Researcher: The target is an AMP-binding enzyme from Streptomyces, possibly just one domain of it, with this sequence: MHYLGRTDRQVKVGGVRIELGEIEAALSRHPRIESCAVCVSDDAGRAELVAHYVASEELRTDDLRDHLVAALPADMVPKRWVRLAALPLTGNGKVDHRSLPGRQDRAAAP

The starting design is an 80-residue minibinder: SPINSVFDLLVYLSEYAFDFKKENPEYISSKILQKIAAGIYAMIYEDDVEESKNYEEDYEKYKAKLEARLKAAVEAAKAQ

Modelled complex:
């Protein structure tokens, strides 16, 4: 039986359609990453990918990038990397994107 | 001030947690650190800190709670 799940985490970055879950899956296969969440942040009207990860040690950005480029197109490799002690979770155990920098227009309330 | 959002708060609390683990490597595992940090983050969301007017004061409040839980975990580990 095949999953025909909804794709609710697709974004456009630089005109390229990107599934954030695919990046997270590839990143989760890194032996030193315990959990991760990838978001899109709006930086001066430019969408960019930001990866948040939990690991027992700080990882070099070059190592993280090299891991992903082996499995993903270059357009899907995050440019910003943030280490956290845990991922923020909602009451139902899902990643709470409200507090990650990928929330567009959060700080721009009139 | 350098703390201007809930995200900044999480980053600074994480760095405190990492420093604490570095000073207590035999008692605080990565799994324990994650569990404790996640609990503190849950309090932040329940307290609706996103509407905070003083994130630096919030940092001190949640750092104190984080520290207390980490110290309790060290004491529990020593008792085994």
């Amino acid at each position: 039986m095949h999953y025909l799940g909804r794709t609710d985490r697709q974004v456009k970055v630089g005109g390229v359609r990107i599934e954030l879950g695919e990046i997270e899956a590839a990143l989760s296969r890194h032996p030193r990453i315990e959990s991760c969440a990838v978001c899109v942040s709006d930086d001066a009207g430019r969408a960019e990918l930001v990866a948040h990860y939990v690991a027992s040690e700080e990882l070099r950005t070059d190592d993280l990038r090299d891991h992903l480029v082996a499995a993903l197109p270059a357009d899907m490799v995050p440019k910003r990397w943030v280490r956290l002690a845990a991922l923020p979770l909602t009451g139902n155990g899902k990643v709470d994107h409200r507090s990650l920098p990928g929330r567009q227009d959060r700080a721009a309330a009139p | 001030s350098p703390i201007n959002s809930v995200f900044d708060l999480l980053v600074y609390l994480s760095e405190y947690a990492f420093d604490f683990k570095k000073e207590n490597p035999e008692y605080i595992s990565s799994k324990i650190l994650q569990k404790i940090a996640a609990g503190i983050y849950a309090m932040i969301y329940e307290d609706d800190v996103e509407e905070s007017k003083n994130y630096e004061e919030d940092y001190e409040k949640y750092k104190a709670k984080l520290e207390a839980r980490l110290k309790a975990a060290v004491e529990a580990a020593k008792a085994q």

How does it sit on the target?

Modeller: The structures and binding effects here all come from computation, and only experiments could confirm them. On the binder's first helix, V6 rests against target S99, F7 nestles among H52, V82, L100 and P101, and L10 meets P88. S14 lies against target L84 and A85, hydrogen bonding to the A85 backbone, while F18 covers R83, L84 and A85.

On the second helix, S30 touches target S56, and Q34 lies against V54 and hydrogen bonds to target E34. Binder A37 meets target A85, and Y41 contacts A86 and P88. In a binder loop, E50 forms a salt bridge with target R103.

Researcher: What does A37→M do, on the second helix?

Modeller: The predicted effect is negative. Methionine reaches only target A85, as alanine does. Binder Y41 gains contact with target L87, but F7 loses L100 and the E50 salt bridge disappears. The extra length may disturb the fit without finding a new partner. The starting sequence remains the working design.

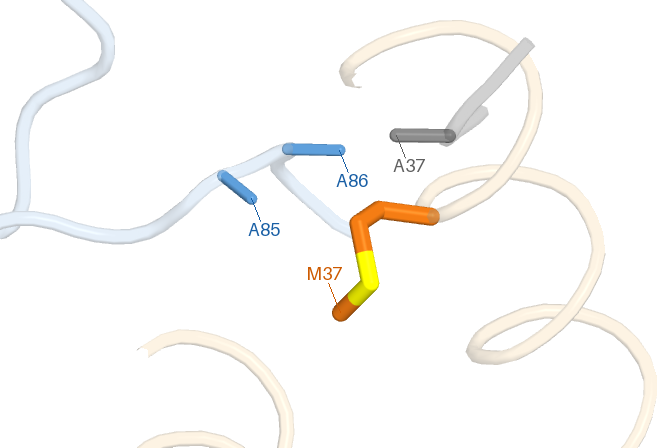
A37→M beside target A85 and A86, with the old side chain gray, the new one orange and target residues blue. In every panel, a dashed line is a polar contact in that particular model; the text counts only contacts that most of the models share.

Researcher: And Q34→F, on the same helix?

Modeller: That has a large negative predicted effect, and the mutant has no reliable placement on the target. Glutamine's amide hydrogen bonds to target E34 while the side chain rests on V54. Phenylalanine cannot make that bond and is bulkier, either of which could matter. Q34 stays.

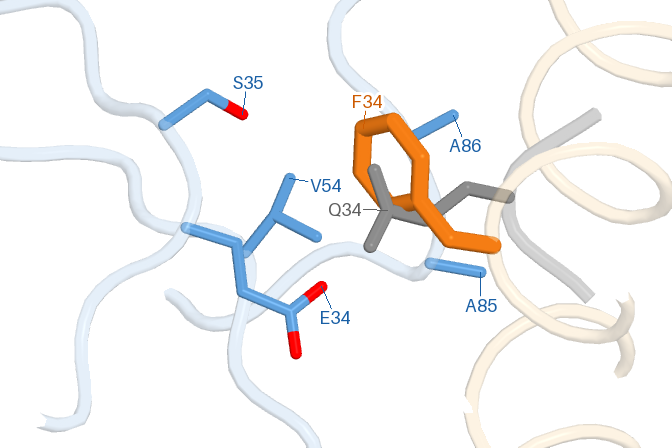
Q34→F, laid onto the earlier design's pose, with target E34, V54 and A85.

Researcher: How about A17→G in the first helix?

Modeller: The prediction is strongly negative, with no trustworthy bound arrangement. Binder A17 only grazes target A85, so lost contact seems too small an explanation. Glycine makes a helix more flexible, and might loosen the stretch carrying S14 and F18. The edit is dropped.

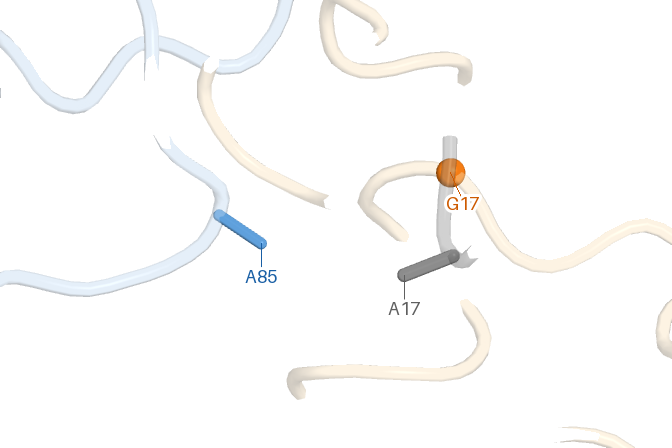
A17→G, overlaid on the earlier design's pose, near target A85.

Researcher: What happens next door with F18→S?

Modeller: Its predicted effect is also strongly negative. The phenyl ring spreads across target R83, L84 and A85, at the end of a strand and the start of a loop. Serine is small and polar, and probably leaves that surface uncovered. How this mutant would dock is unclear, and F18 is retained.

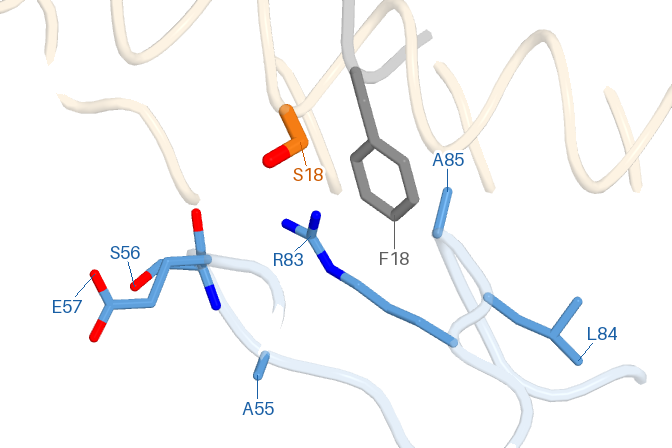
F18→S, placed on the earlier design's pose, with target R83, L84 and A85.

Researcher: Back on the second helix, what about A38→W?

Modeller: It comes out negative in the prediction. Alanine just brushes target A86, whereas tryptophan reaches L89 in the same loop. Meanwhile binder V6 loses target S99. Accommodating the large ring may cost more than its new contact returns, so the working design keeps A38.

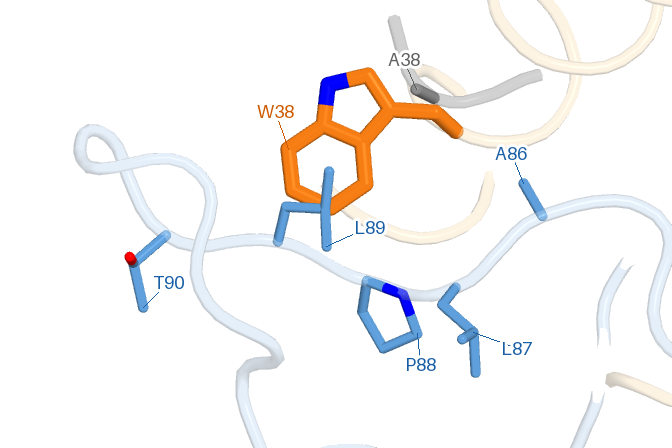
A38→W beside the target loop from A86 to T90.

Researcher: How does S30→Y fare?

Modeller: The predicted effect is negative. Serine touches only target S56. Tyrosine keeps that, adds E34 and A55, and hydrogen bonds to the A55 backbone. On the other helix, however, binder V6 parts from target S99 and L10 from P88. A richer local fit seems to come at the expense of the wider interface, and the edit is set aside.

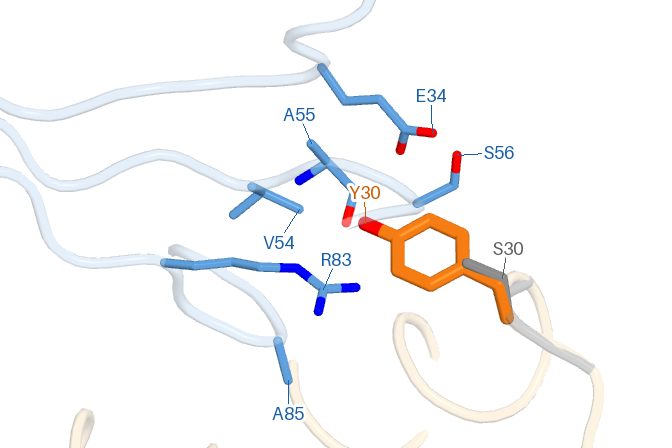
S30→Y, with the old binder laid onto the new pose, near target E34, A55 and S56.

Researcher: And Q34→Y?

Modeller: A large negative effect is predicted, again without a dependable docking position. Tyrosine has a hydroxyl, but it evidently does not replace glutamine's bond to target E34. With both aromatics faring badly, the space by target V54 probably favors a slimmer, flexible polar side chain. Glutamine remains.

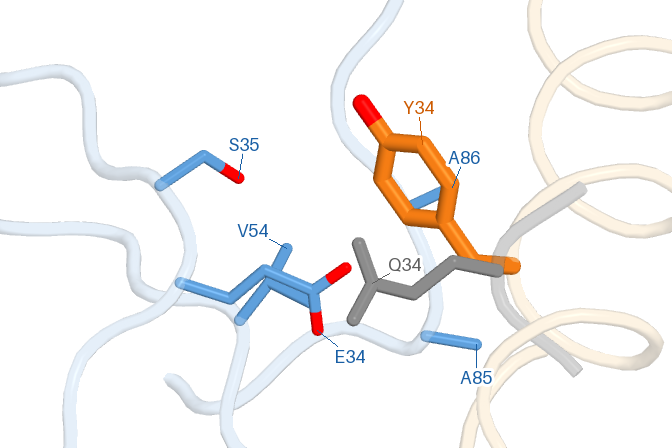
Q34→Y with target E34, V54 and A85.

Researcher: What does K21→Y give, on the first helix?

Modeller: The predicted effect is about neutral. Lysine and tyrosine both merely skim target S56, which suggests a peripheral position. The mutant also loses the contact between binder V6 and target S99, and the E50 salt bridge, so those losses need not be costly in themselves. The working design is unchanged.

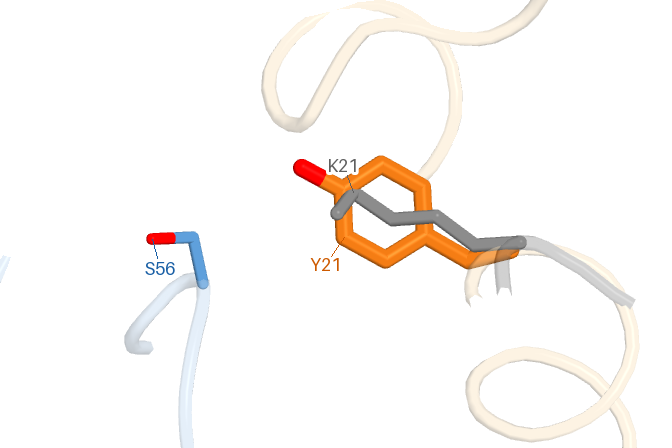
K21→Y near target S56.

Researcher: What about S14→M, in the middle of that helix?

Modeller: This is strongly negative in the prediction, and no convincing complex emerges. Serine fits close against target L84 and A85 and hydrogen bonds to the A85 backbone. Methionine lacks the hydroxyl and needs much more room, so crowding and the missing bond are both plausible causes. It is not carried forward.

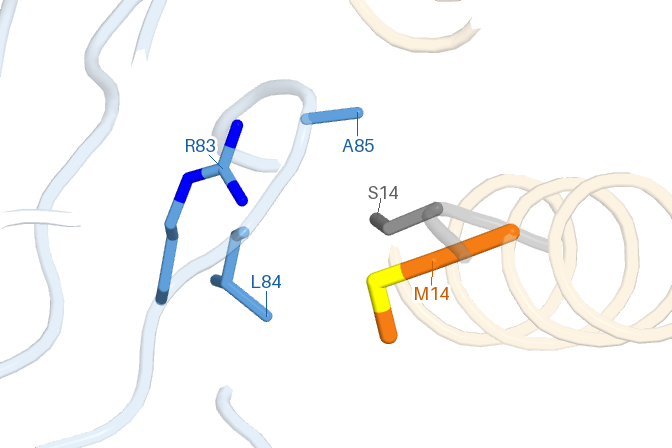
S14→M beside target R83, L84 and A85.

Researcher: And S14→A at the same position?

Modeller: Here too the predicted effect is large and negative, leaving the binder's placement uncertain. Alanine should fit wherever serine does, so bulk cannot explain both mutants. What they share is the missing hydroxyl, which points to the bond with the target A85 backbone as important. S14 stays.

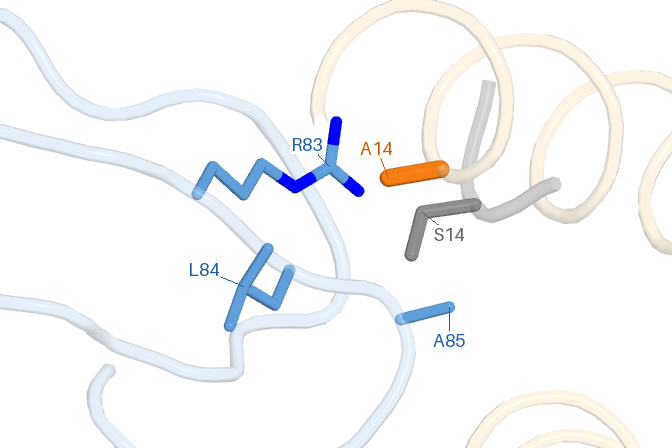
S14→A with target R83, L84 and A85.

Researcher: What does E50→R do in the binder's loop?

Modeller: It has a large positive predicted effect. Glutamate's salt bridge to target R103 goes, and the new arginine lies near target R98, a charge of the same sign. Binder Q34 also gains contact with target A86. These contacts do not readily explain the gain, since like charges ordinarily repel. Arginines can stack their flat ends together, but that is only a possibility here. This mutant becomes the working design.

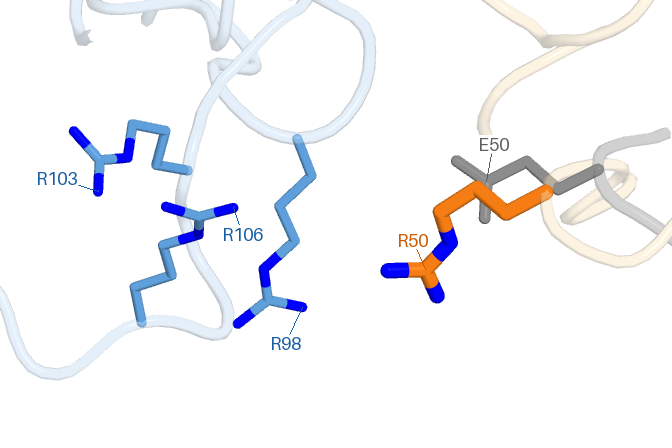
E50→R with target R98, R103 and R106.

Researcher: With that in place, how does Y41→F do?

Modeller: The predicted effect is positive. Both rings rest on target A86, and binder Q34 gives up its recent contact with that residue. The edit removes only a hydroxyl, so a purely nonpolar ring may suit this hydrophobic target loop better, though no new contact accounts for the gain. The working design now carries E50→R + Y41→F.

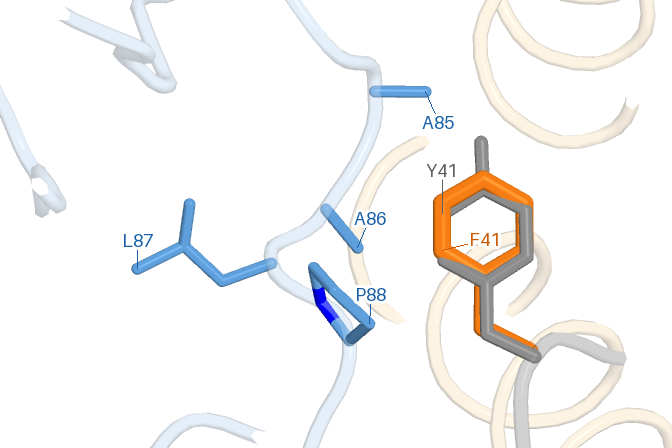
Y41→F beside target A85, A86, L87 and P88.

Researcher: What about F18→Y, on the first helix?

Modeller: The prediction is strongly negative. Tyrosine keeps phenylalanine's contacts with target R83, L84 and A85, and adds hydrogen bonds to R83 and to the backbones of A55 and L84. That looks attractive, so the contact pattern leaves the result unexplained. Perhaps burying the hydroxyl costs more than those bonds repay. Together with the serine mutant, this suggests a preference for a large, wholly nonpolar side chain, and F18 is kept.

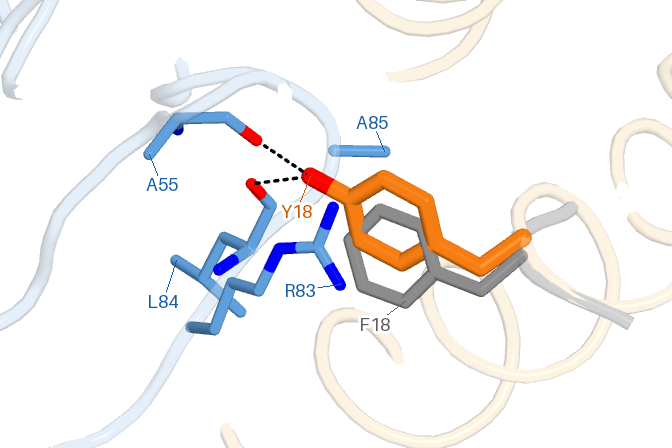
F18→Y with target A55, R83, L84 and A85.

Researcher: How does F7→V turn out?

Modeller: Its predicted effect is large and negative. Phenylalanine sits among target H52, V82, L100 and P101, whereas valine contacts only R80. The binder shifts, with F41 reaching target P88 and S30 leaving S56. The ring probably acts as an anchor that valine is too short to replace. The working design holds on to F7.

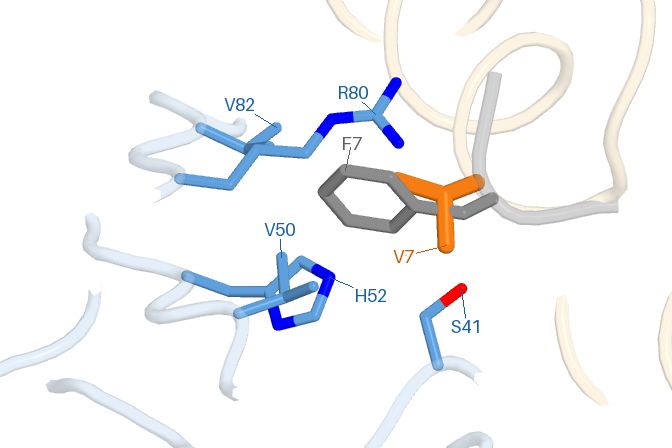
F7→V, with the old binder laid onto the new pose, near target H52, R80 and V82.

Researcher: And L10→S, a turn along the helix?

Modeller: A strongly negative effect is predicted. Leucine lies against target P88, while serine only brushes L84. Binder F41 picks up P88, but that apparently does not compensate. A short polar side chain likely leaves a gap beside the proline's nonpolar ring, so leucine stays.

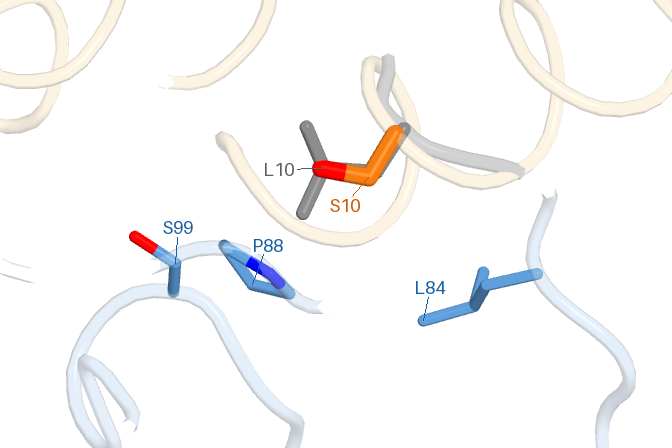
L10→S with target L84, P88 and S99.

Researcher: What does V11→Y do?

Modeller: The predicted effect is essentially neutral. Valine is only in glancing contact with target V82 and L84, and tyrosine settles against both. There seems to be room for the ring, but filling it brings no clear advantage. The working design keeps V11.

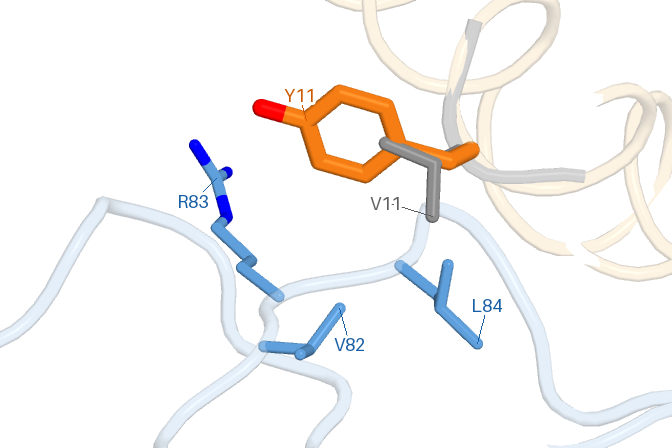
V11→Y beside target V82, R83 and L84.

Researcher: Which design comes out best overall?

Modeller: The one carrying E50→R + Y41→F, whose predicted effect relative to the start is large and positive: SPINSVFDLLVYLSEYAFDFKKENPEYISSKILQKIAAGIFAMIYEDDVRESKNYEEDYEKYKAKLEARLKAAVEAAKAQ

Its interface is modelled with confidence. The first helix keeps its original contacts, as do S30, Q34 and A37. Binder F41 rests on target A86, Y45 meets T90 and D96, and R50 lies against R98 despite their shared charge.

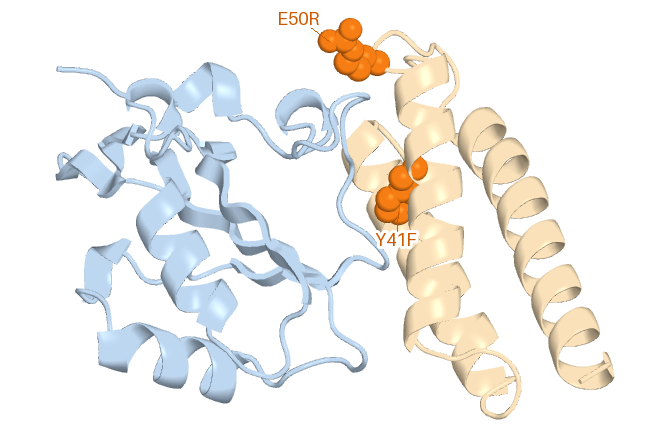
The whole final complex, with the target pale blue, the binder pale orange and the side chains changed by E50→R + Y41→F as orange spheres.

Researcher: So what does this target want from a binder?

Modeller: The predictions favor a nonpolar face on the first helix: F7 among target H52, V82, L100 and P101, L10 against P88, and F18 across R83 to A85. They also favor compact polar partners, with binder S14 bonding to the target A85 backbone and Q34 to target E34. Phenylalanine is preferred to tyrosine at binder positions 18 and 41, and arginine to glutamate at 50, although the reason for that last preference is uncertain.

They argue against shrinking the nonpolar anchors, removing the S14 hydroxyl, putting glycine at 17, or placing the bulkier residues tried at 30, 34, 37 and 38. Binder positions 11 and 21 accept tyrosine without benefit. Extra contacts alone do not improve predicted binding here, and the safer course is to keep small residues where the second helix approaches the target closely.